# Mutants of a nanobody designed against Peptidase M15

Target, Peptidase M15 from Caudoviricetes: MFKFEERWPNFSKKELACRCGSCSVDSWENINFESLDKLQKMRIALGFAMPISSAFRCKNHKSEKSKKEPGAHGHGQGFDIACSHEQALTILECARKFGFTGVGVKQKGGGRFVHVDDMPNEPGKNRPRPHVWSY

Starting nanobody (numbered sequentially along the chain): QVQLVESGGGVVQPGRSLRLSCAASGFTDDTLWVGWYRQAPGKQRELVAFIATVVDYTNYADSVKGRFTISRDNSKNTMYLQMNSLKPEDTAVYYCAAFEVGPDMGQTLHWGQGTQVTVSS

Here is the predicted structure of the unmutated complex.
Amino acid sequence: MFKFEERWPNFSKKELACRCGSCSVDSWENINFESLDKLQKMRIALGFAMPISSAFRCKNHKSEKSKKEPGAHGHGQGFDIACSHEQALTILECARKFGFTGVGVKQKGGGRFVHVDDMPNEPGKNRPRPHVWSY
Amino acid sequence: QVQLVESGGGVVQPGRSLRLSCAASGFTDDTLWVGWYRQAPGKQRELVAFIATVVDYTNYADSVKGRFTISRDNSKNTMYLQMNSLKPEDTAVYYCAAFEVGPDMGQTLHWGQGTQVTVSS
């Protein structure tokens, strides 16, 4: 049995959990552990804080309710990293090297983030990978 | 095995420069960055700077930003810390370090023996 704090020391269960308003912090357990390993390795390599503004999203999450199938966050493989400017550019440079093939960019206005995920290539579900998009 | 050997420390006056070297060997694909820590008397060891191994990205503590430059010469397996505009508060033992994350997510920080830097008039 692993300990969360030893495997992923730079992240918290709270920031990984669904923020739908009904889930407990234990919803973090729906995170794909291999995907989180990639995120932790990237965090260590870069050495700057990577606050997670969104990770796991349950079926009742407002961004998931209308979807026929779960998105990257619903699979526990998506992470929105609160970042801007130089740090956002560095994350964009590194994401593919750490195994993230889906990259979403929100770098205008407030609430800036970069989304990363390691979802499989599924063009039949309109989810090609590798893929970059903007919000 | 990761091995790290520092050199280049010494005694210098404020405002002067030193260049530290770290001869490194035994890195694996799991070695994520190499860098420098320092420990002043009576204080905890603190990160000074590092360079990622996967991309050419450098990171610096705020206290040294603009004055220190980390670089790496892959042909010689050597990392350098150029320390300009030295201040008395830079006085410390400087340690070369390498950060490794293994396949089981085991995290290991490897250390050199340290080299003394003293900044005094």

All effects on binding described here are predictions, drawn from computed structures of the complex rather than from measurements.

## 1. Leu32 to Phe and Gln107 to His

In the nanobody's CDR1, Leu32 rests against target Lys41, Ile44 and Ala45, while Gln107 in CDR3 only grazes target Glu6, Arg7, Pro9, Gln40 and Ile44. Changing them to Phe and His is predicted to be severely damaging, so the starting sequence remains the working design. The mutant has no reliable modelled pose. A ring at position 32 may crowd the target helix, though either mutation could be responsible.

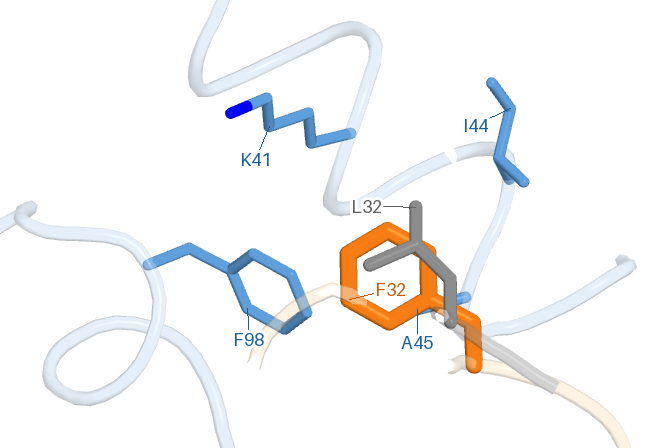
Leu32 to Phe, with the old side chain in gray, the new one in orange, and target Lys41, Ile44, Ala45 and Phe98 in blue. In every panel, a dashed line is a polar contact in that particular model; only those that persist from model to model count as bonds in the text.

## 2. Leu32 to Tyr and Tyr57 to Gln

Tyr replaces Leu32 beside the same target helix, and Gln replaces Tyr57, a CDR2 residue lying against target Leu46, Phe48 and Thr90. The pair is predicted to be strongly deleterious and is dropped. No dependable contacts emerge. Added bulk at 32 and the loss of a ring from the largely hydrophobic patch at 57 are both plausible causes.

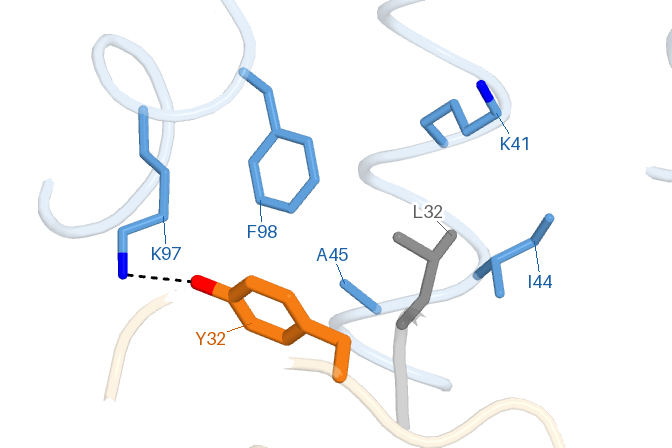
Leu32 to Tyr beside target Lys41, Ile44, Ala45, Lys97 and Phe98.

## 3. Val55 to Thr and Tyr57 to Lys

Both mutations fall in CDR2, where Val55 meets target Glu93, Cys94 and Lys97 on a second helix and Tyr57 covers target Leu46, Phe48 and Thr90. The predicted effect is very damaging, and the working design stands. The mutant cannot be placed with confidence. Thr adds a hydroxyl and Lys a charge, and either may be costly to bury.

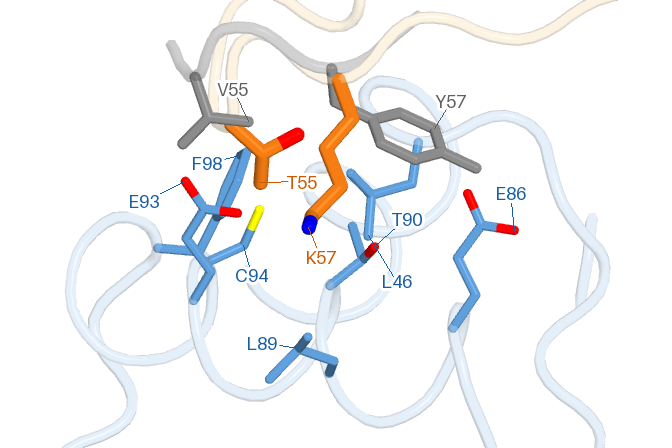
Val55 to Thr and Tyr57 to Lys, overlaid on the working design's pose near target Leu46, Thr90, Glu93 and Cys94.

## 4. Tyr57 to Ser and Gly102 to Glu

Ser removes the Tyr57 ring from target Leu46, Phe48 and Thr90, while Glu replaces CDR3's Gly102, which just brushes target Lys41. This combination is predicted to be highly deleterious and is not kept. Its pose is uncertain, so there is no evidence of a salt bridge to Lys41. Ser is probably too small to cover the patch, and the loop may also need glycine's flexibility.

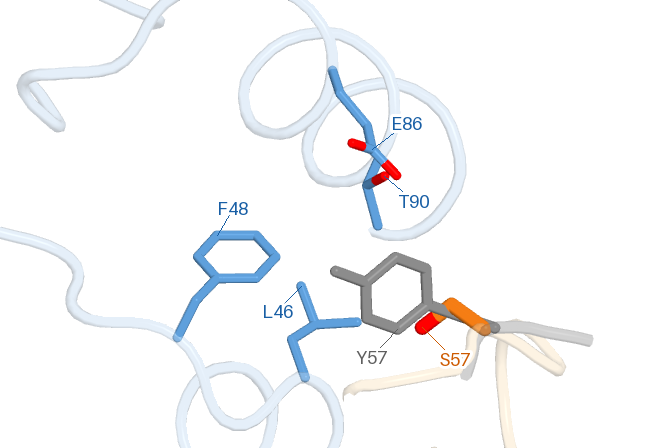
Tyr57 to Ser, superposed on the working design's pose with target Leu46, Phe48, Glu86 and Thr90.

## 5. Phe50 to Ile and Phe99 to Trp

Phe50 in CDR2 lies over target Ala45, Leu46 and Gly47, where the helix gives way to a loop, and Phe99 in CDR3 touches target Ile44. Shrinking the first to Ile and enlarging the second to Trp is predicted to do major damage, and neither is retained. The modelling settles on no clear arrangement. Ile may cover the helix end poorly, or Trp may be too large beside Ile44.

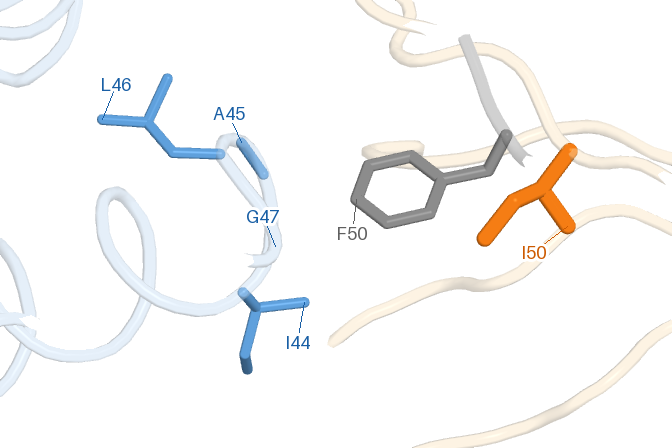
Phe50 to Ile next to target Ile44, Ala45, Leu46 and Gly47.

## 6. Ala52 to Ile

Ala52 in CDR2 makes only glancing contact with target Ala45. On its own, the change to Ile is predicted to be sharply deleterious, so Ala stays. No trustworthy pose remains to show why. The likely explanation is that the chains approach too closely here to admit a large, branched side chain.

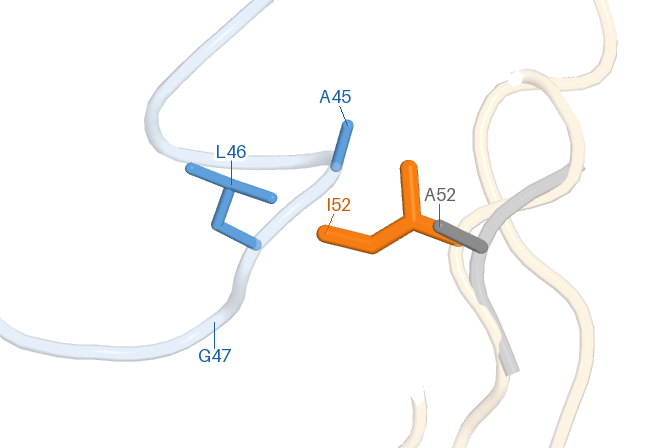
Ala52 to Ile, laid onto the working design's pose by target Ala45, Leu46 and Gly47.

## 7. Tyr57 to Asp and Phe99 to Asn

Small polar side chains replace Tyr57, which contacts target Leu46, Phe48 and Thr90, and Phe99, which contacts target Ile44. The result is predicted to be severely damaging and is set aside. The new contacts cannot be read reliably. Asp and Asn both favor water and presumably gain little from these mostly nonpolar surfaces.

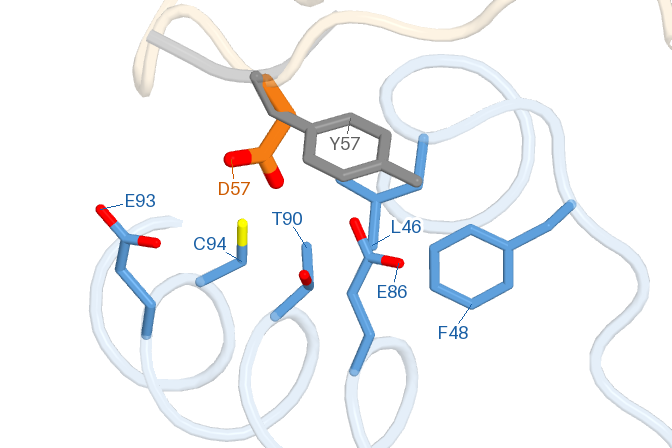
Tyr57 to Asp, overlaid on the working design's pose among target Leu46, Phe48, Glu86, Thr90 and Glu93.

## 8. Leu32 to Val

Leu32, which spans target Lys41, Ile44 and Ala45, is shortened to Val. This mutation is predicted to be advantageous, and the mutant becomes the working design. Val32 touches only Ala45, while elsewhere nanobody Gln107 gains a hydrogen bond to the backbone of target Glu6. The reduced packing does not itself explain the gain, but a smaller aliphatic residue may let CDR3 settle differently.

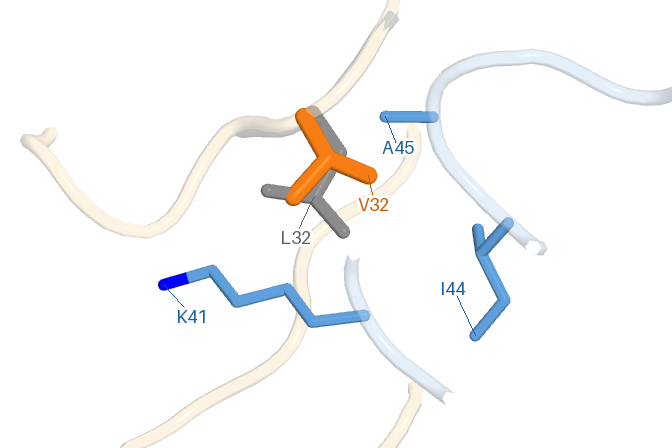
Leu32 to Val facing target Lys41, Ile44 and Ala45.

## 9. Tyr57 to Gln and Met105 to Lys

Gln takes the place of Tyr57 at target Leu46, Phe48 and Thr90, and Lys replaces CDR3's Met105, which lies along target Arg7, Asp37 and Gln40. Together they are predicted to be strongly deleterious, leaving the working design unchanged. No convincing complex is modelled. Lys could in principle pair with Asp37, but Arg7 may repel it, and the missing ring at 57 could also account for the loss.

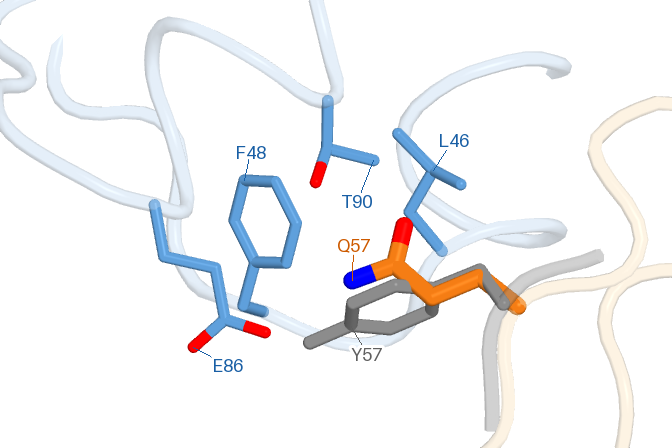
Tyr57 to Gln, superposed on the working design's pose beside target Leu46, Phe48, Glu86 and Thr90.

## 10. Val54 to Pro and Gln107 to Leu

Val54 in CDR2 sits against target Lys97 and Phe98, and its backbone hydrogen-bonds to Lys97. Gln107 now bonds to the backbone of target Glu6 and Arg7 and touches Pro9 and Ile44. Substituting Pro and Leu is predicted to be very damaging, and both are discarded. The pose is unresolved. Leu cannot make glutamine's side-chain hydrogen bonds, and Pro may distort CDR2.

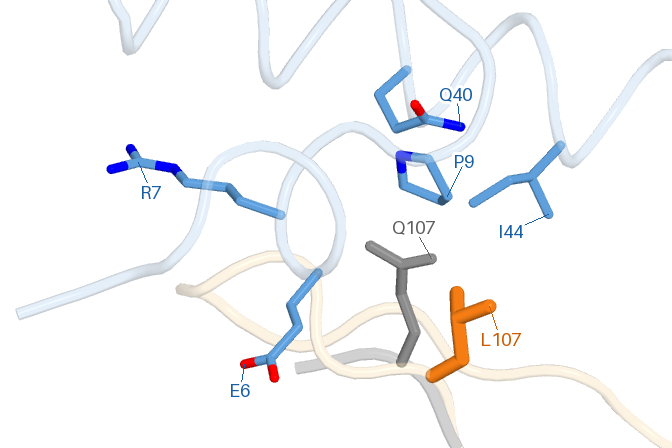
Gln107 to Leu with target Glu6, Arg7, Pro9, Gln40 and Ile44.

## 11. Met105 to Leu

Met105, in contact with target Arg7, Asp37 and Gln40, becomes the similarly hydrophobic Leu. The prediction is highly deleterious, so Met is kept. The mutant adopts no dependable orientation. Hydrophobicity alone seems insufficient here: the slender, flexible Met may fit between these polar side chains where a branched one cannot.

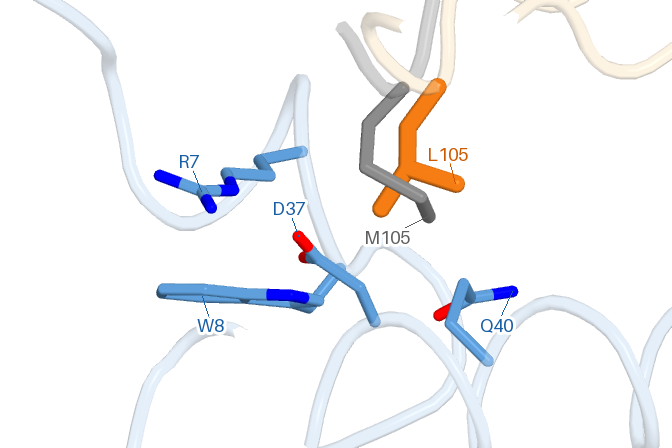
Met105 to Leu amid target Arg7, Trp8, Asp37 and Gln40.

## 12. Asp30 to Asn and Tyr57 to His

Asp30 in CDR1 has no lasting contact with the target, whereas Tyr57 lies on target Leu46, Phe48 and Thr90. Changing them to Asn and His is predicted to be beneficial, and both join Val32 in the working design.

His57 preserves the tyrosine's packing and adds a hydrogen bond to the backbone of Leu46, although nanobody Phe50 loses touch with that residue. Asn30 still has no steady partner. A flat ring that can also bond to the backbone probably suits this patch, but removing the charge at 30 may contribute too.

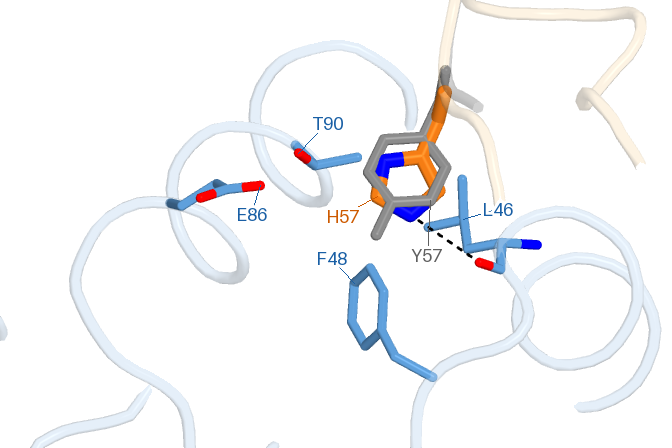
Tyr57 to His against target Leu46, Phe48, Glu86 and Thr90.

## 13. Val32 to Lys and Val101 to Leu

Val32 touches target Ala45, and CDR3's Val101 meets target Lys41 and Ile44. With Lys and Leu in their places, the predicted effect is severely damaging, and the mutant is not carried forward. Its interface cannot be modelled confidently. Lys32 would bring a positive charge near target Lys41, and the longer Leu101 might crowd the helix.

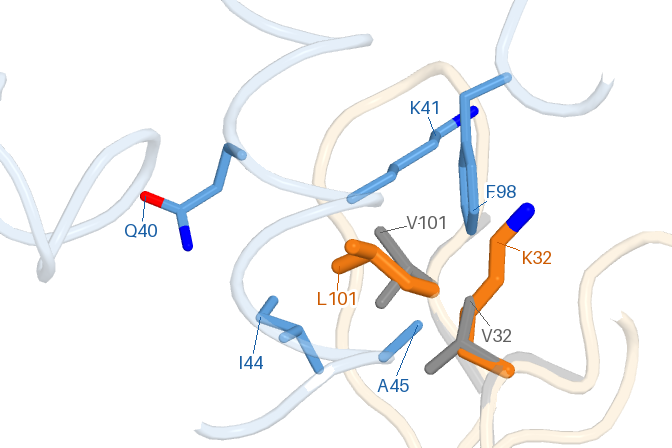
Val32 to Lys and Val101 to Leu, laid onto the working design's pose near target Gln40, Lys41, Ile44 and Ala45.

## 14. Val32 to Leu and Phe99 to Val

Val32, resting on target Ala45, returns to Leu, while Phe99, resting on target Ile44, shrinks to Val. The pair is predicted to be advantageous and enters the working design.

Leu32 again reaches target Lys41, Ile44 and Ala45, and nanobody Asn30 gains a hydrogen bond to Lys41. Val99 scarcely reaches Ile44, and nanobody Val101 loses its contact there. Since Val was preferred at 32 while Phe99 was present, the two positions may share limited space, with a smaller residue at 99 making room for Leu.

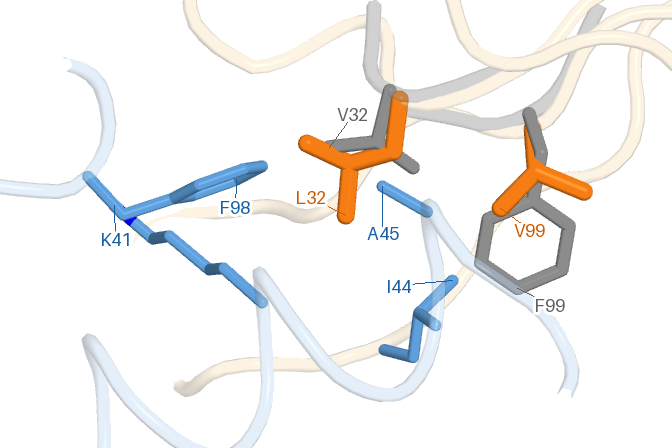
Val32 to Leu and Phe99 to Val alongside target Lys41, Ile44, Ala45 and Phe98.

## 15. Val55 to His and Gln107 to Tyr

Rings replace Val55, which now contacts target Glu93 and Cys94, and Gln107, which now leans on target Ile44. This mutant is predicted to be strongly deleterious, so the working design holds. No reliable pose is found. Both side chains grow, and either could push the nanobody away from the helix it faces.

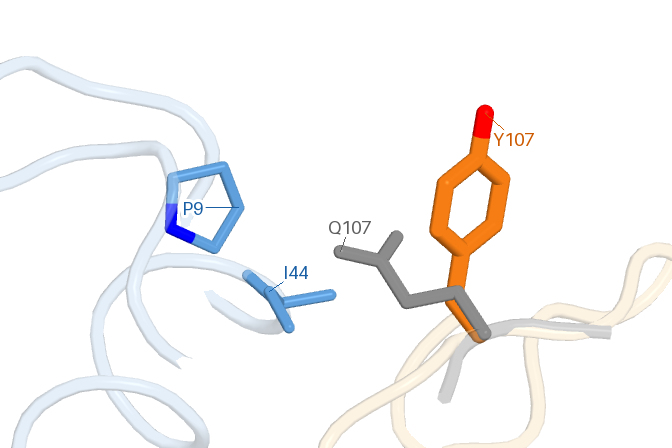
Gln107 to Tyr, overlaid on the working design's pose by target Pro9 and Ile44.

## 16. Leu32 to Asp and Met105 to Phe

Asp replaces Leu32 at target Lys41, Ile44 and Ala45, and Phe replaces Met105 at target Arg7, Asp37, Gln40 and Lys41. The changes are predicted to be very damaging and are left out. The placement of the mutant is uncertain. Even with Lys41 nearby, Asp probably suits Ile44 and Ala45 poorly, and a rigid Phe may not fit where Met does.

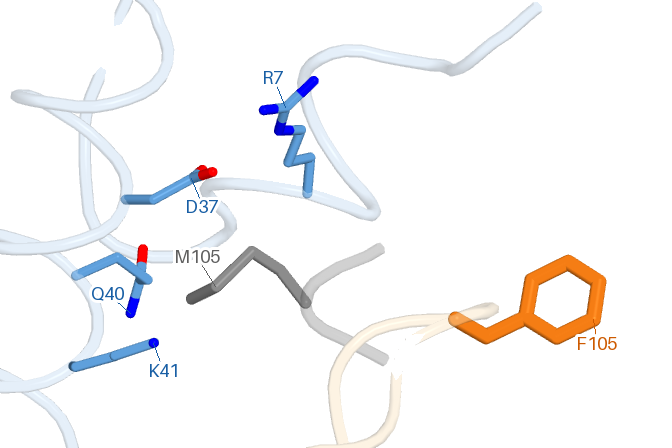
Met105 to Phe, superposed on the working design's pose with target Arg7, Asp37, Gln40 and Lys41.

## The final design

Mutant 14 is the best of the series. It differs from the start by Asp30 to Asn, Tyr57 to His and Phe99 to Val, a set predicted to be strongly beneficial, and its interface is modelled with confidence.

Final sequence: QVQLVESGGGVVQPGRSLRLSCAASGFTDNTLWVGWYRQAPGKQRELVAFIATVVDHTNYADSVKGRFTISRDNSKNTMYLQMNSLKPEDTAVYYCAAVEVGPDMGQTLHWGQGTQVTVSS

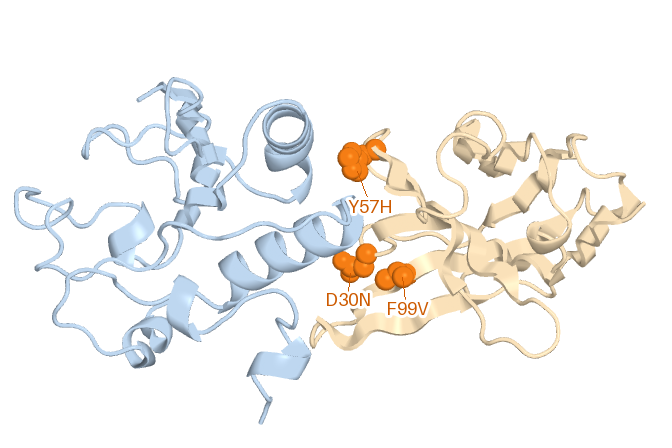
The whole final complex, with the target in pale blue, the nanobody in pale orange and the side chains that differ from the start as orange spheres.

## What the target wants from a binder

The predictions favor a close, mostly nonpolar fit around target Lys41, Ile44 and Ala45, supplied by nanobody Leu32, Trp33, Ala52, Val101 and Gln107, with Asn30 hydrogen-bonding to Lys41. Position 52 appears to need a small residue. Position 32 favors an aliphatic one, and does best as Leu paired with Val99.

At the end of that helix, the predictions favor a ring at nanobody position 57, preferably His, which joins Asn59 in bonding to the backbone of target Leu46. Nanobody Phe50 covers target Gly47, while the compact Val54 and Val55 meet target Glu93, Cys94, Lys97 and Phe98. In CDR3, flexible Met105 suits the surface formed by target Arg7, Asp37, Gln40 and Lys41.

The clearest nanobody changes to avoid are Ile at 52 and Leu at 105, each predicted to be highly damaging alone. Other warnings are less certain because they come from paired mutations. Those that recur are aromatic or charged residues at 32, polar or charged residues without a ring at 57, Trp or Asn at 99, and replacements for Val55, Met105 or Gln107.